Target, small ribosomal subunit protein uS8c from Spinacia oleracea: GKDTIADIITCIRNADMNRKGTVRIVSTNITENIVKILLREGFIENARKHQERNKYFLVLTLRHRRNKKGPYLNTFHLKRVSRPGLRIYSNYQRIPRILGGMGIAILSTSRGIMTDREARLEGIGGEILCYIW

Starting design, a 94-residue minibinder: DEDRPLDETDRLMLSVLIESAEESAEEIRKSLEDAERWLDEHPNESVADSIPPDVAAGATVAEQREAFRAMMRSERRVLERLERELEKARRRRQ

A model of the two together, with the target as the first chain:
Amino acid sequence: GKDTIADIITCIRNADMNRKGTVRIVSTNITENIVKILLREGFIENARKHQERNKYFLVLTLRHRRNKKGPYLNTFHLKRVSRPGLRIYSNYQRIPRILGGMGIAILSTSRGIMTDREARLEGIGGEILCYIW
Amino acid sequence: DEDRPLDETDRLMLSVLIESAEESAEEIRKSLEDAERWLDEHPNESVADSIPPDVAAGATVAEQREAFRAMMRSERRVLERLERELEKARRRRQ
């Protein structure tokens, strides 16, 4: 769809809520780079790229703090910030310390997809795509 | 950045972040309530699948349940921090 980021957020949240160990999403340049950040920052355990006929997919392995039986604690939060019709841009000085530094913002900048920390260090701003904690 | 006045873009950004954090706080709160209820309703059942495997190995049911309650206490501290940061964000906005 036109909001690929919203699509992956929905897929990941649904997999988490249904206690699934993996999730498949369509591979695009944007989704690949977001997934690389999630993996590097430790929010997912693994990611692999697959080709099926004429399309590429990413298979994410979610961190398992969930059980198949017994009680469950919800500790993974990935939220859309910018969306079609309401884009949120920030220069490097305005990039918020989100909730006192509890999480990570993911930005689209002129130098690519990066975290709020990376954008601050490089002195560049961009569109705030999503937030995770 | 906290010292400069907020413009309309800043207020919009804070509103989006506050809404997202409020949703997360409610999800955590509900998760903790559901977990406490589960433990009360199943007083002697193993929670091995709900704790790290290395902690579960060799642990009695009582030890497993105490480990899970420790995880719940940790998540309650996360919720408390989130609520404090939400209050600060709301005050900053208006």
């Amino acid at each position: 769809g036109k909001d690929t980021i919203a699509d992956i957020i929905t897929c990941i949240r649904n997999a988490d809520m249904n206690r699934k160990g993996t999730v498949r999403i369509v591979s695009t340049n944007i989704t690949e780079n977001i997934v690389k950040i999630l993996l590097r920052e430790g929010f997912i355990e693994n990611a692999r790229k697959h080709q099926e006929r004429n399309k590429y997919f990413l298979v994410l392995t979610l961190r398992h703090r969930r059980n198949k039986k017994g009680p469950y604690l919800n500790t993974f939060h990935l939220k859309r910030v910018s969306r079609p019709g309401l884009r949120i841009y920030s220069n490097y000085q305005r990039i918020p310390r989100i909730l006192g530094g509890m999480g990570i913002a993911i930005l689209s900048t002129s130098r690519g997809i990066m975290t709020d920390r990376e954008a601050r260090l490089e002195g560049i701003g961009g569109e705030i795509l999503c937030y995770i904690w | 950045d906290e010292d400069r006045p907020l413009d309309e873009t800043d207020r919009l950004m804070l509103s989006v972040l506050i809404e997202s954090a409020e949703e997360s706080a409610e999800e955590i709160r509900k998760s903790l309530e559901d977990a406490e209820r589960w433990l009360d309703e199943h007083p002697n059942e193993s929670v091995a699948d709900s704790i790290p495997p290395d902690v579960a190995a060799g642990a009695t049911v009582a030890e497993q349940r105490e480990a899970f309650r420790a995880m719940m206490r940790s998540e309650r501290r996360v919720l408390e921090r989130l609520e404090r940061e939400l209050e600060k964000a709301r005050r900053r906005r208006q």

The site combined a hydrophobic surface, including target Val81, Ile88, Leu99, Met102 and Trp133, with a loop around target Pro71 and Leu73. Both binder helices lay against it. Binder Asp7 and Asp10 formed salt bridges with target Arg94, binder Glu23 and Glu27 paired with target Lys79, and Glu27 also reached target Arg13. All structures and binding changes were computed, and none was checked by measurement. Each design was built on the best one so far, called the reference, and compared with it.

Design 1. For the S24L and L82Y variant, predicted affinity fell relative to the starting design. In helix 1, Leu24 kept serine's contact with target Trp133 and added His77. In helix 2, Tyr82 retained target Met102 and Trp133, hydrogen-bonded to the latter and reached Tyr131. Binder Asp7, however, lost its salt bridge to target Arg94, so losses elsewhere may have outweighed the local gains. Neither mutation was kept.

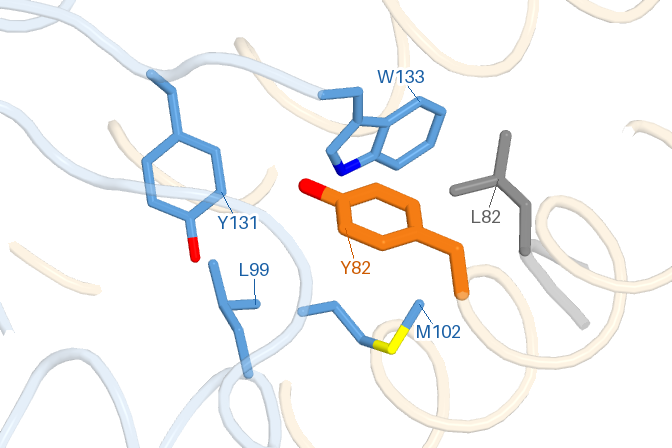
L82Y beside target Leu99, Met102, Tyr131 and Trp133, with the old side chain gray, the new one orange and target residues blue. These views use one predicted model apiece and draw its polar contacts as dashes; the text follows the consensus of the predictions, so the two can differ.

Design 2. From E27Q and W38L, no appreciable effect on affinity was expected. Neutral Gln27 gave up the salt bridges to target Arg13 and Lys79, while its backbone hydrogen-bonded to target Asn74. Further along helix 1, Leu38 only grazed target Gly70 and Pro71, where tryptophan had rested. The contacts did not explain why these losses cost so little. The reference stood.

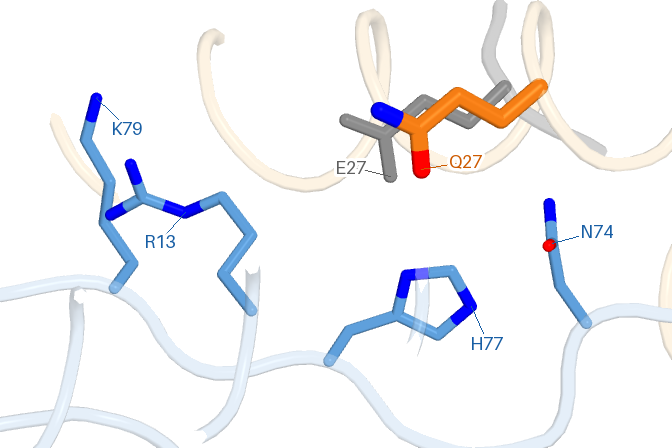
E27Q with target Arg13, Asn74, His77 and Lys79.

Design 3. Taken together, E75H and E85Q appeared to disfavor modelled binding slightly. In helix 2, His75 traded glutamate's contact with target Thr75 for Leu73 and Asn74, bonding to the Asn74 backbone. Gln85 preserved the contacts with target Leu99 and Gly100. The small decline may have reflected lost links from binder Ser31 to the target Asn74 backbone and from binder Glu27 to target Arg13. The pair was dropped.

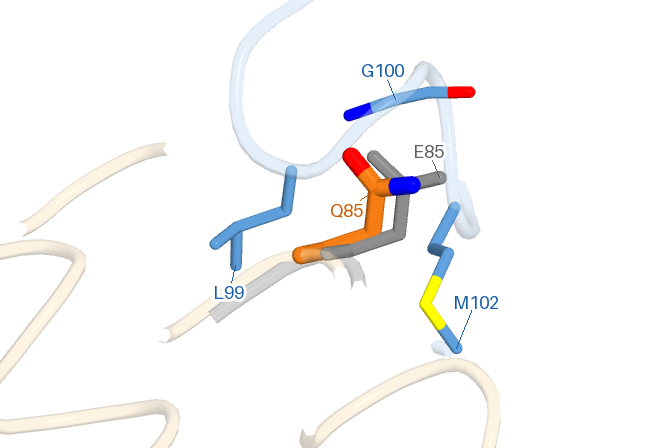
E85Q with target Leu99, Gly100 and Met102.

Design 4. Under S31Q and L82F, computed affinity hardly moved. Binder Ser31, in helix 1, had hydrogen-bonded to the backbone of target Tyr72 and Asn74; the longer glutamine touched both but bonded only to Asn74. Phe82 added target Leu99 to leucine's contacts with Met102 and Trp133. A packing gain may have offset polar losses, which included the bridge from binder Glu23 to target Lys79. Neither mutation was adopted.

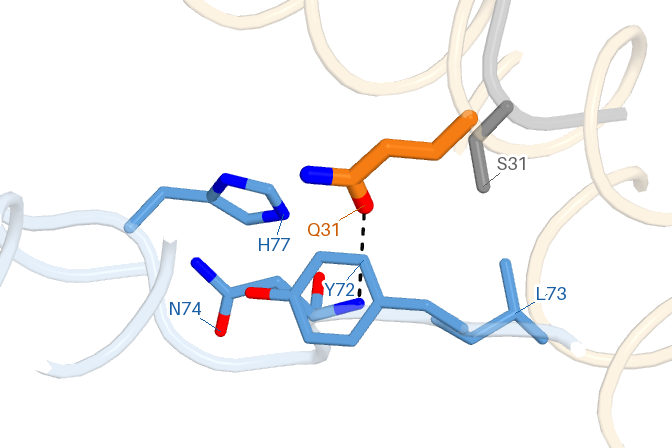
S31Q with target Tyr72, Leu73, Asn74 and His77.

Design 5. Carrying S20I and W38F, the binder was predicted to bind slightly more readily. In helix 1, Ile20 kept serine's contact with target Lys79 and extended to Val81, while Phe38 lay against target Gly70 and Pro71 as tryptophan had. A hydrophobic side chain plausibly suited valine and the aliphatic stem of lysine, although the two mutations were not separated. Both entered the reference.

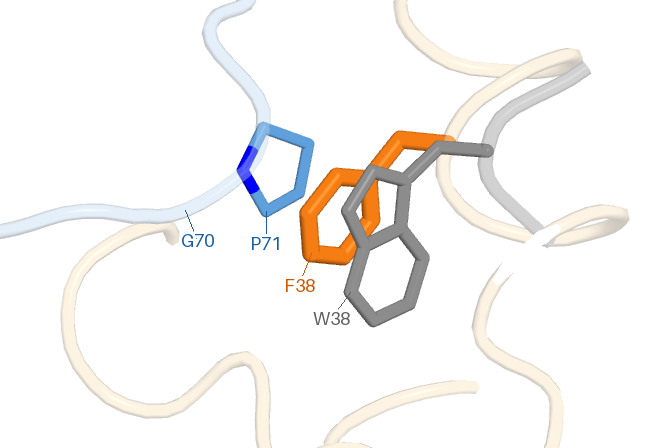
W38F with target Gly70 and Pro71.

Design 6. For the F38W and V78W variant, predicted affinity rose slightly. The restored Trp38 kept target Gly70 and Pro71 and hydrogen-bonded to the Lys69 backbone, which a phenyl ring cannot do. In helix 2, Val78 had scarcely reached target Leu99, whereas Trp78 lay against target Met102 and Trp133. The large ring may have filled space that valine left open. Both mutations were carried forward.

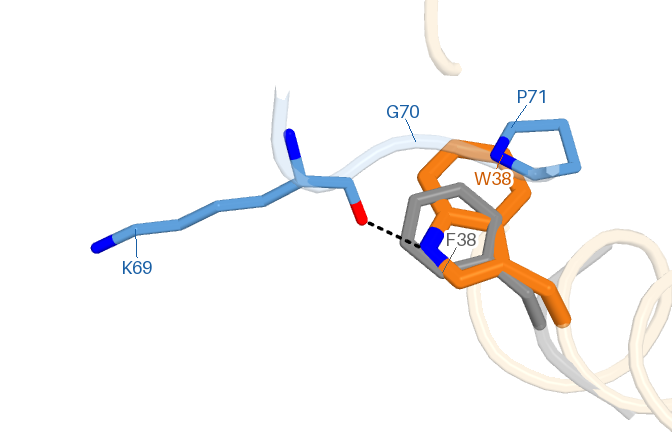
F38W with target Lys69, Gly70 and Pro71.

Design 7. The expected effect of A35G and W38D on affinity was negligible. Binder Ala35, in helix 1, had only skimmed target Pro71, Tyr72 and Leu73, and glycine merely brushed Pro71. Asp38 kept target Pro71 but lost Gly70 and the bond to Lys69. This suggested that a ring at binder position 38 was dispensable, perhaps helped by new contacts from binder Leu32 and Glu75 to target Leu73. The reference was unchanged.

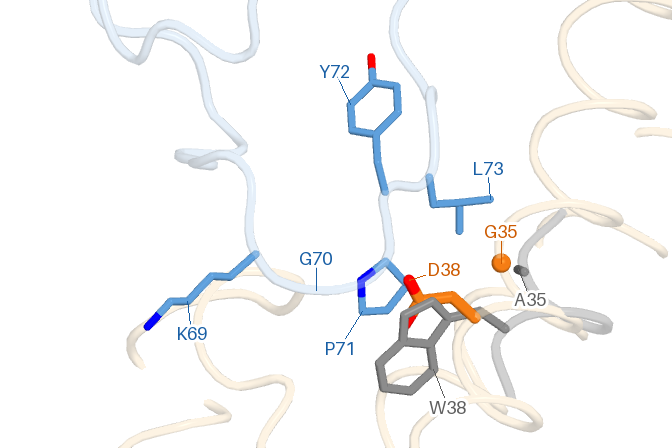
W38D and A35G along the target loop from Lys69 to Leu73.

Design 8. As a pair, L12M and F68I appeared binding-neutral in the prediction. Early in helix 1, Met12 kept leucine's contact with target Leu86 but lost Ile88. In helix 2, Ile68 held target Leu73 without reaching Pro71 as phenylalanine had. Binder Leu39 now met that proline, possibly compensating. Neither mutation was retained.

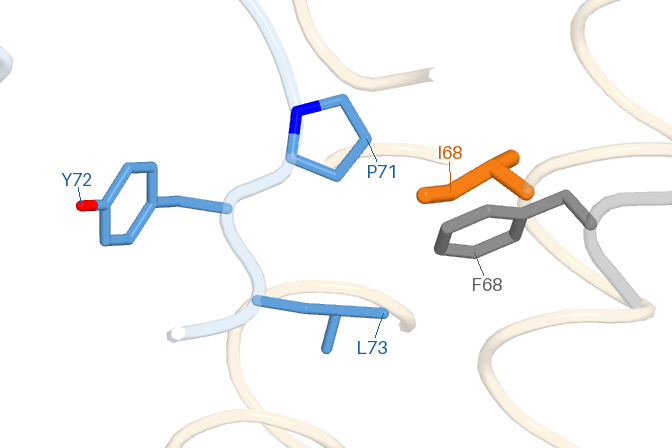
F68I with target Pro71, Tyr72 and Leu73.

Design 9. Under W38F and A48Y, modelled affinity probably moved downward. Phe38 stayed against target Gly70 and Pro71 but lost the bond to the Lys69 backbone. In the binder's connecting loop, Tyr48 only brushed target Asn67, much as alanine had brushed Arg66. Binder Ser24 and Glu27 also lost hold of target His77. Since design 7 had shed the same backbone bond without penalty, that loss alone seemed an insufficient explanation. The pair was set aside.

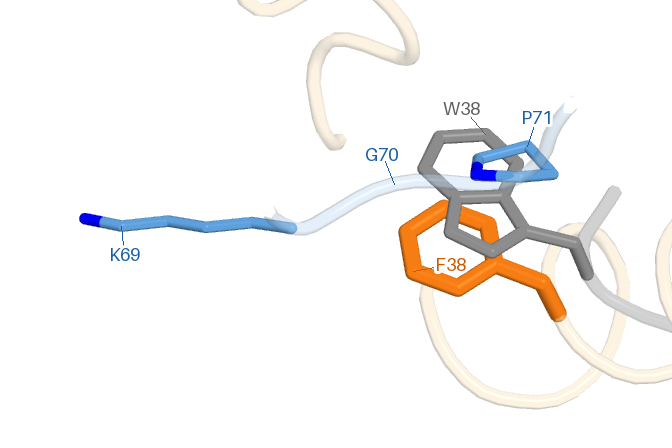
W38F with target Lys69, Gly70 and Pro71.

Design 10. With W38I and P53D, the binder was expected to bind about as before. Ile38 maintained contact with target Gly70 and Pro71, without tryptophan's hydrogen bond. In the binder loop, Asp53 formed a salt bridge with target Arg66, which proline had hardly reached. Charge pairs on loops often yield little because water competes for them, and that may have applied here. The reference stood.

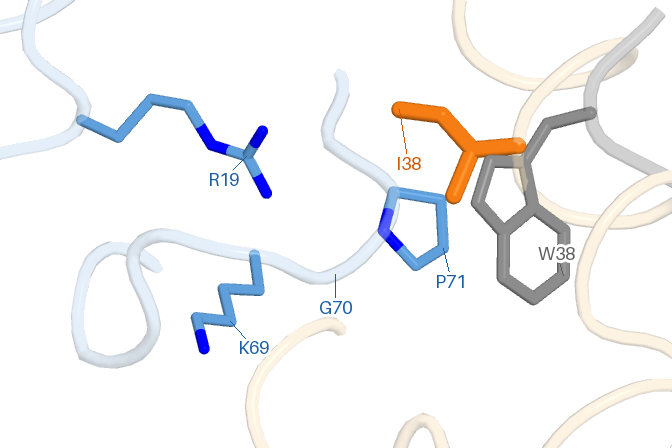
W38I with target Arg19, Lys69, Gly70 and Pro71.

Design 11. For the A48Q and R81M variant, predicted affinity stayed about level. Gln48 found no lasting partner, where alanine had made a marginal contact with target Arg66. In helix 2, Met81 lay against target Met102 just as arginine had, suggesting that this contact relied on a long side chain more than on charge. Neither mutation was carried forward.

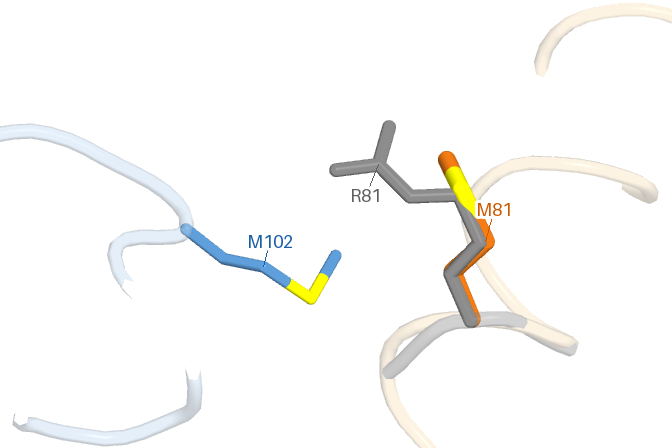
R81M with target Met102.

Design 12. The computed effect of A21I and F68Y on affinity was detrimental. Binder Ala21, in helix 1, had nestled against target Leu99 and Trp133, but isoleucine held no stable contact. Tyr68 kept phenylalanine's contacts with target Pro71 and Leu73. Binder Val16, Leu17 and Ser24 also lost contacts, so the branched side chain may have unseated helix 1, though a cost from the tyrosine hydroxyl could not be excluded. Both were dropped.

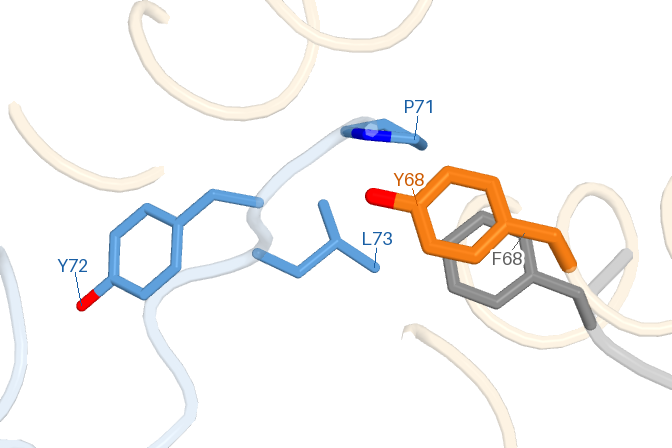
F68Y with target Pro71, Tyr72 and Leu73.

Design 13. Taken together, E23H and S31K appeared to disfavor predicted binding strongly. In helix 1, His23 lost the salt bridge to target Lys79 and found no replacement. Lys31 still hydrogen-bonded to target Tyr72 and Asn74, but serine's bonds to their backbone were gone. Binder Leu12 and Met13 also left target Ile88. Removing an acid and adding a base plausibly suited this positively charged site poorly; the bridge alone had disappeared in designs 2 and 4 without a net penalty. The reference was retained.

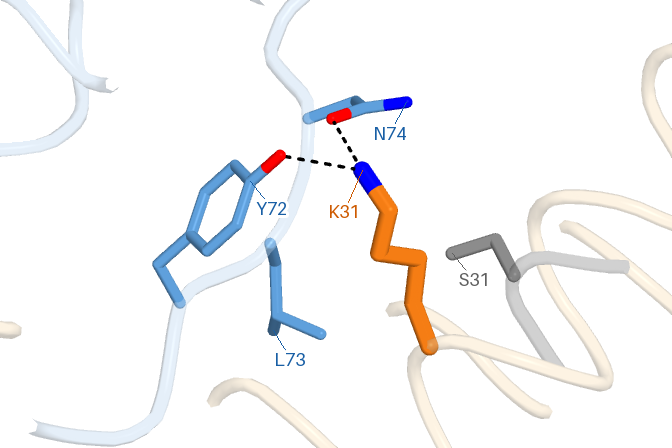
S31K with target Tyr72, Leu73 and Asn74.

Design 14. Under I28A and W38Y, modelled affinity moved upward. In helix 1, Ala28 largely withdrew from target His77, against which isoleucine had rested. Tyr38 still covered target Gly70 and Pro71, with the backbone hydrogen bond shifted from Lys69 to Gly70. Binder Leu32 gained contact with target Leu73. Less bulk at binder position 28 may have let the helix settle, or the new bond may have helped. The pair became part of the reference.

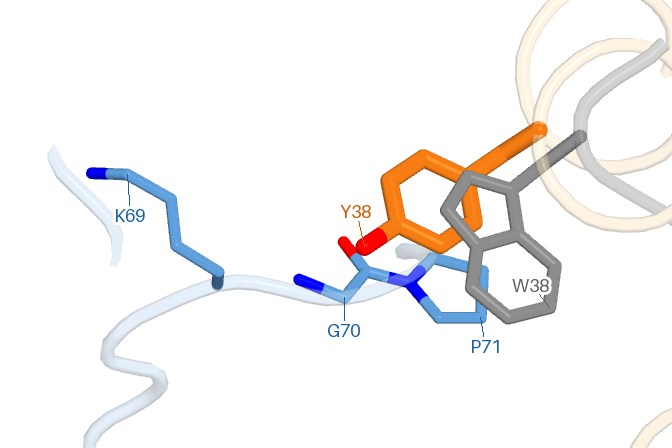
W38Y with target Lys69, Gly70 and Pro71.

Design 15. Carrying A28I and W78V, the binder was predicted to bind less readily. Both mutations restored starting residues. Ile28 regained target His77, but Val78 only grazed target Met102 and Trp133, where tryptophan had engaged both along with His77. The result agreed with designs 6 and 14 in suggesting a preference for a small residue at binder position 28, a large one at 78, or both. The reference kept Ala28 and Trp78.

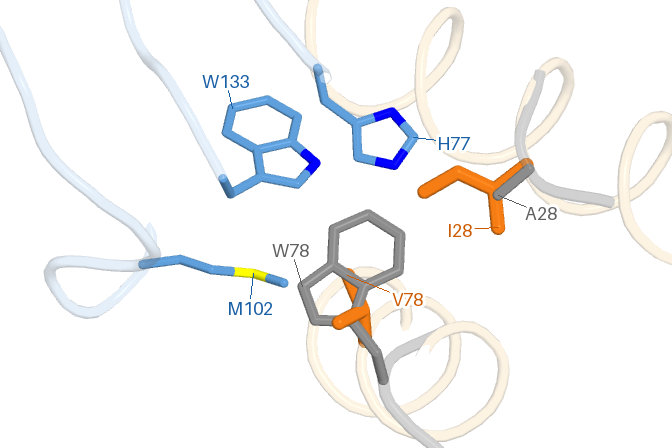
W78V and A28I with target His77, Met102 and Trp133.

Design 16. For the R4E and I20L variant, computed affinity remained roughly level. In the binder's N-terminal loop, Glu4 removed a positive charge that had sat near target Arg94, but formed no lasting contact itself. Leu20 kept isoleucine's contacts with target Lys79 and Trp133 and exchanged Tyr131 for Val81. The repulsion may have been minor, or its relief offset by the lost bridge from binder Asp49 to target Arg65. The reference stood.

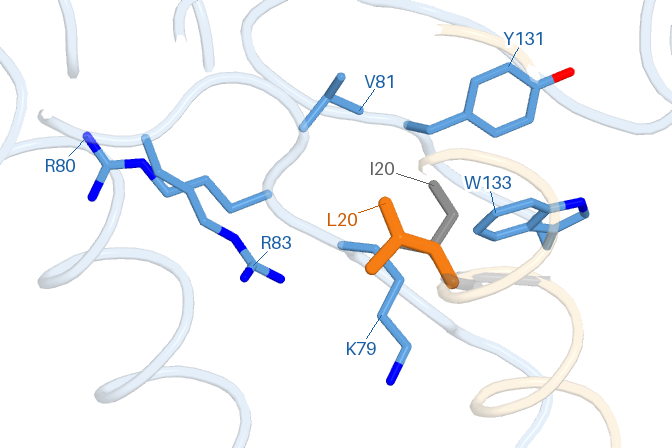
I20L with target Lys79, Val81, Tyr131 and Trp133.

Design 17. The predicted effect of I20L and L82F on affinity was beneficial. Leu20 added target Val81 while retaining Lys79, Tyr131 and Trp133. Phe82 spanned target Leu99, Met102 and Trp133, where leucine had met only Met102. Binder Leu17 also gained target Trp133, although binder Leu12 left target Leu86 and Ile88. Fuller packing around the target tryptophan was a plausible cause. Each mutation had earlier belonged to a neutral pair, so neither could take sole credit. Both were kept.

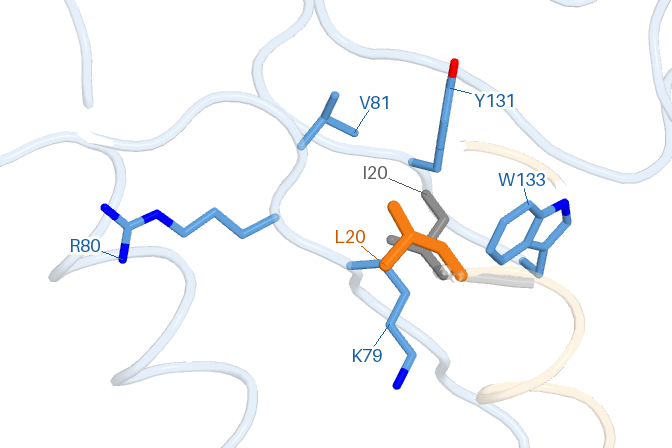
I20L with target Lys79, Arg80, Val81, Tyr131 and Trp133.

Design 18. Together, M13N and E75Q appeared neutral for modelled binding. In helix 1, Asn13 replaced methionine's contacts with target Ser90 and Arg94 by a hydrogen bond to the Tyr89 backbone. Gln75 bonded to the backbone of target Asn74, which glutamate had only skimmed. The new bonds may have just repaid the lost packing and the cost of shedding water. Neither mutation was adopted.

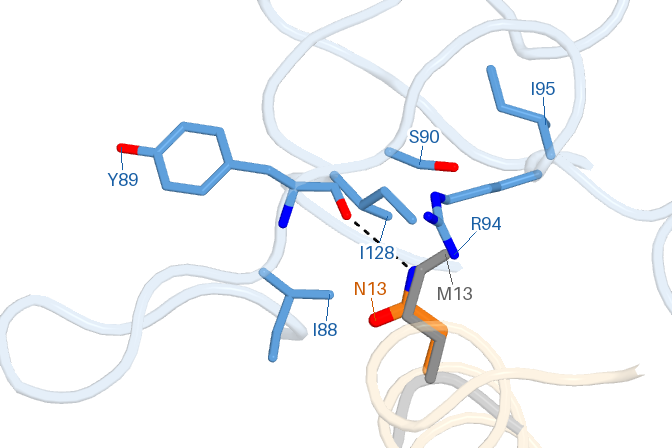
M13N with target Ile88, Tyr89, Ser90 and Arg94.

The best design overall was design 17, which differed from the start by S20L, I28A, W38Y, V78W and L82F. It was predicted to bind far better than the starting design, and its interface was modelled with confidence.

Its sequence: DEDRPLDETDRLMLSVLIELAEESAEEARKSLEDAERYLDEHPNESVADSIPPDVAAGATVAEQREAFRAMMRSERRWLERFERELEKARRRRQ

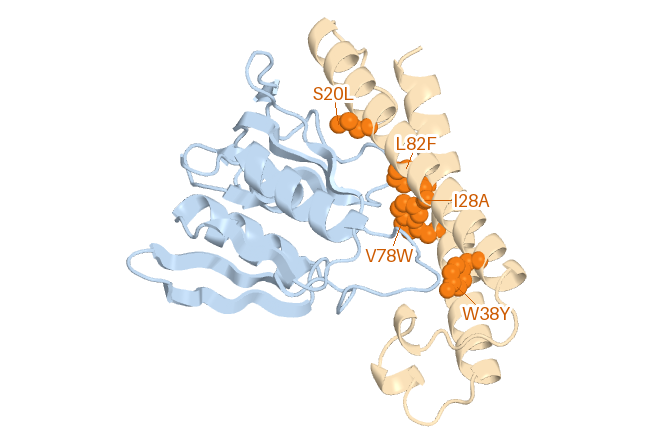
The final complex, with the target pale blue, the binder pale orange and side chains that differ from the start shown as orange spheres.

For this target, the predictions favored hydrophobic coverage around its Trp133 from both binder helices. Binder Leu17 and Leu20 covered target Tyr131 and Trp133, while the rings of binder Trp78 and Phe82 covered target Met102 and Trp133. The favored designs combined this bulk with small residues nearby, namely binder Ala21, Ser24 and Ala28. Because mutations came in pairs, these individual preferences remained inferences.

Around that core, the best model kept acids at binder positions 7 and 10 facing target Arg94, and at 23 and 27 facing target Lys79. Binder Ser31 bonded to the target loop's backbone, and binder Leu32, Phe68 and Met72 supplied hydrophobic contacts to target Leu73. Binder position 38 tolerated varied side chains beside target Pro71, with tyrosine in the best design. The combinations the predictions disfavored were E23H with S31K above all, then added bulk at binder position 21 or 24 alongside tyrosine at 68 or 82, respectively, and a return to Ile28 with Val78. Designs that added a peripheral salt bridge or removed the N-terminal charge repulsion brought no predicted gain.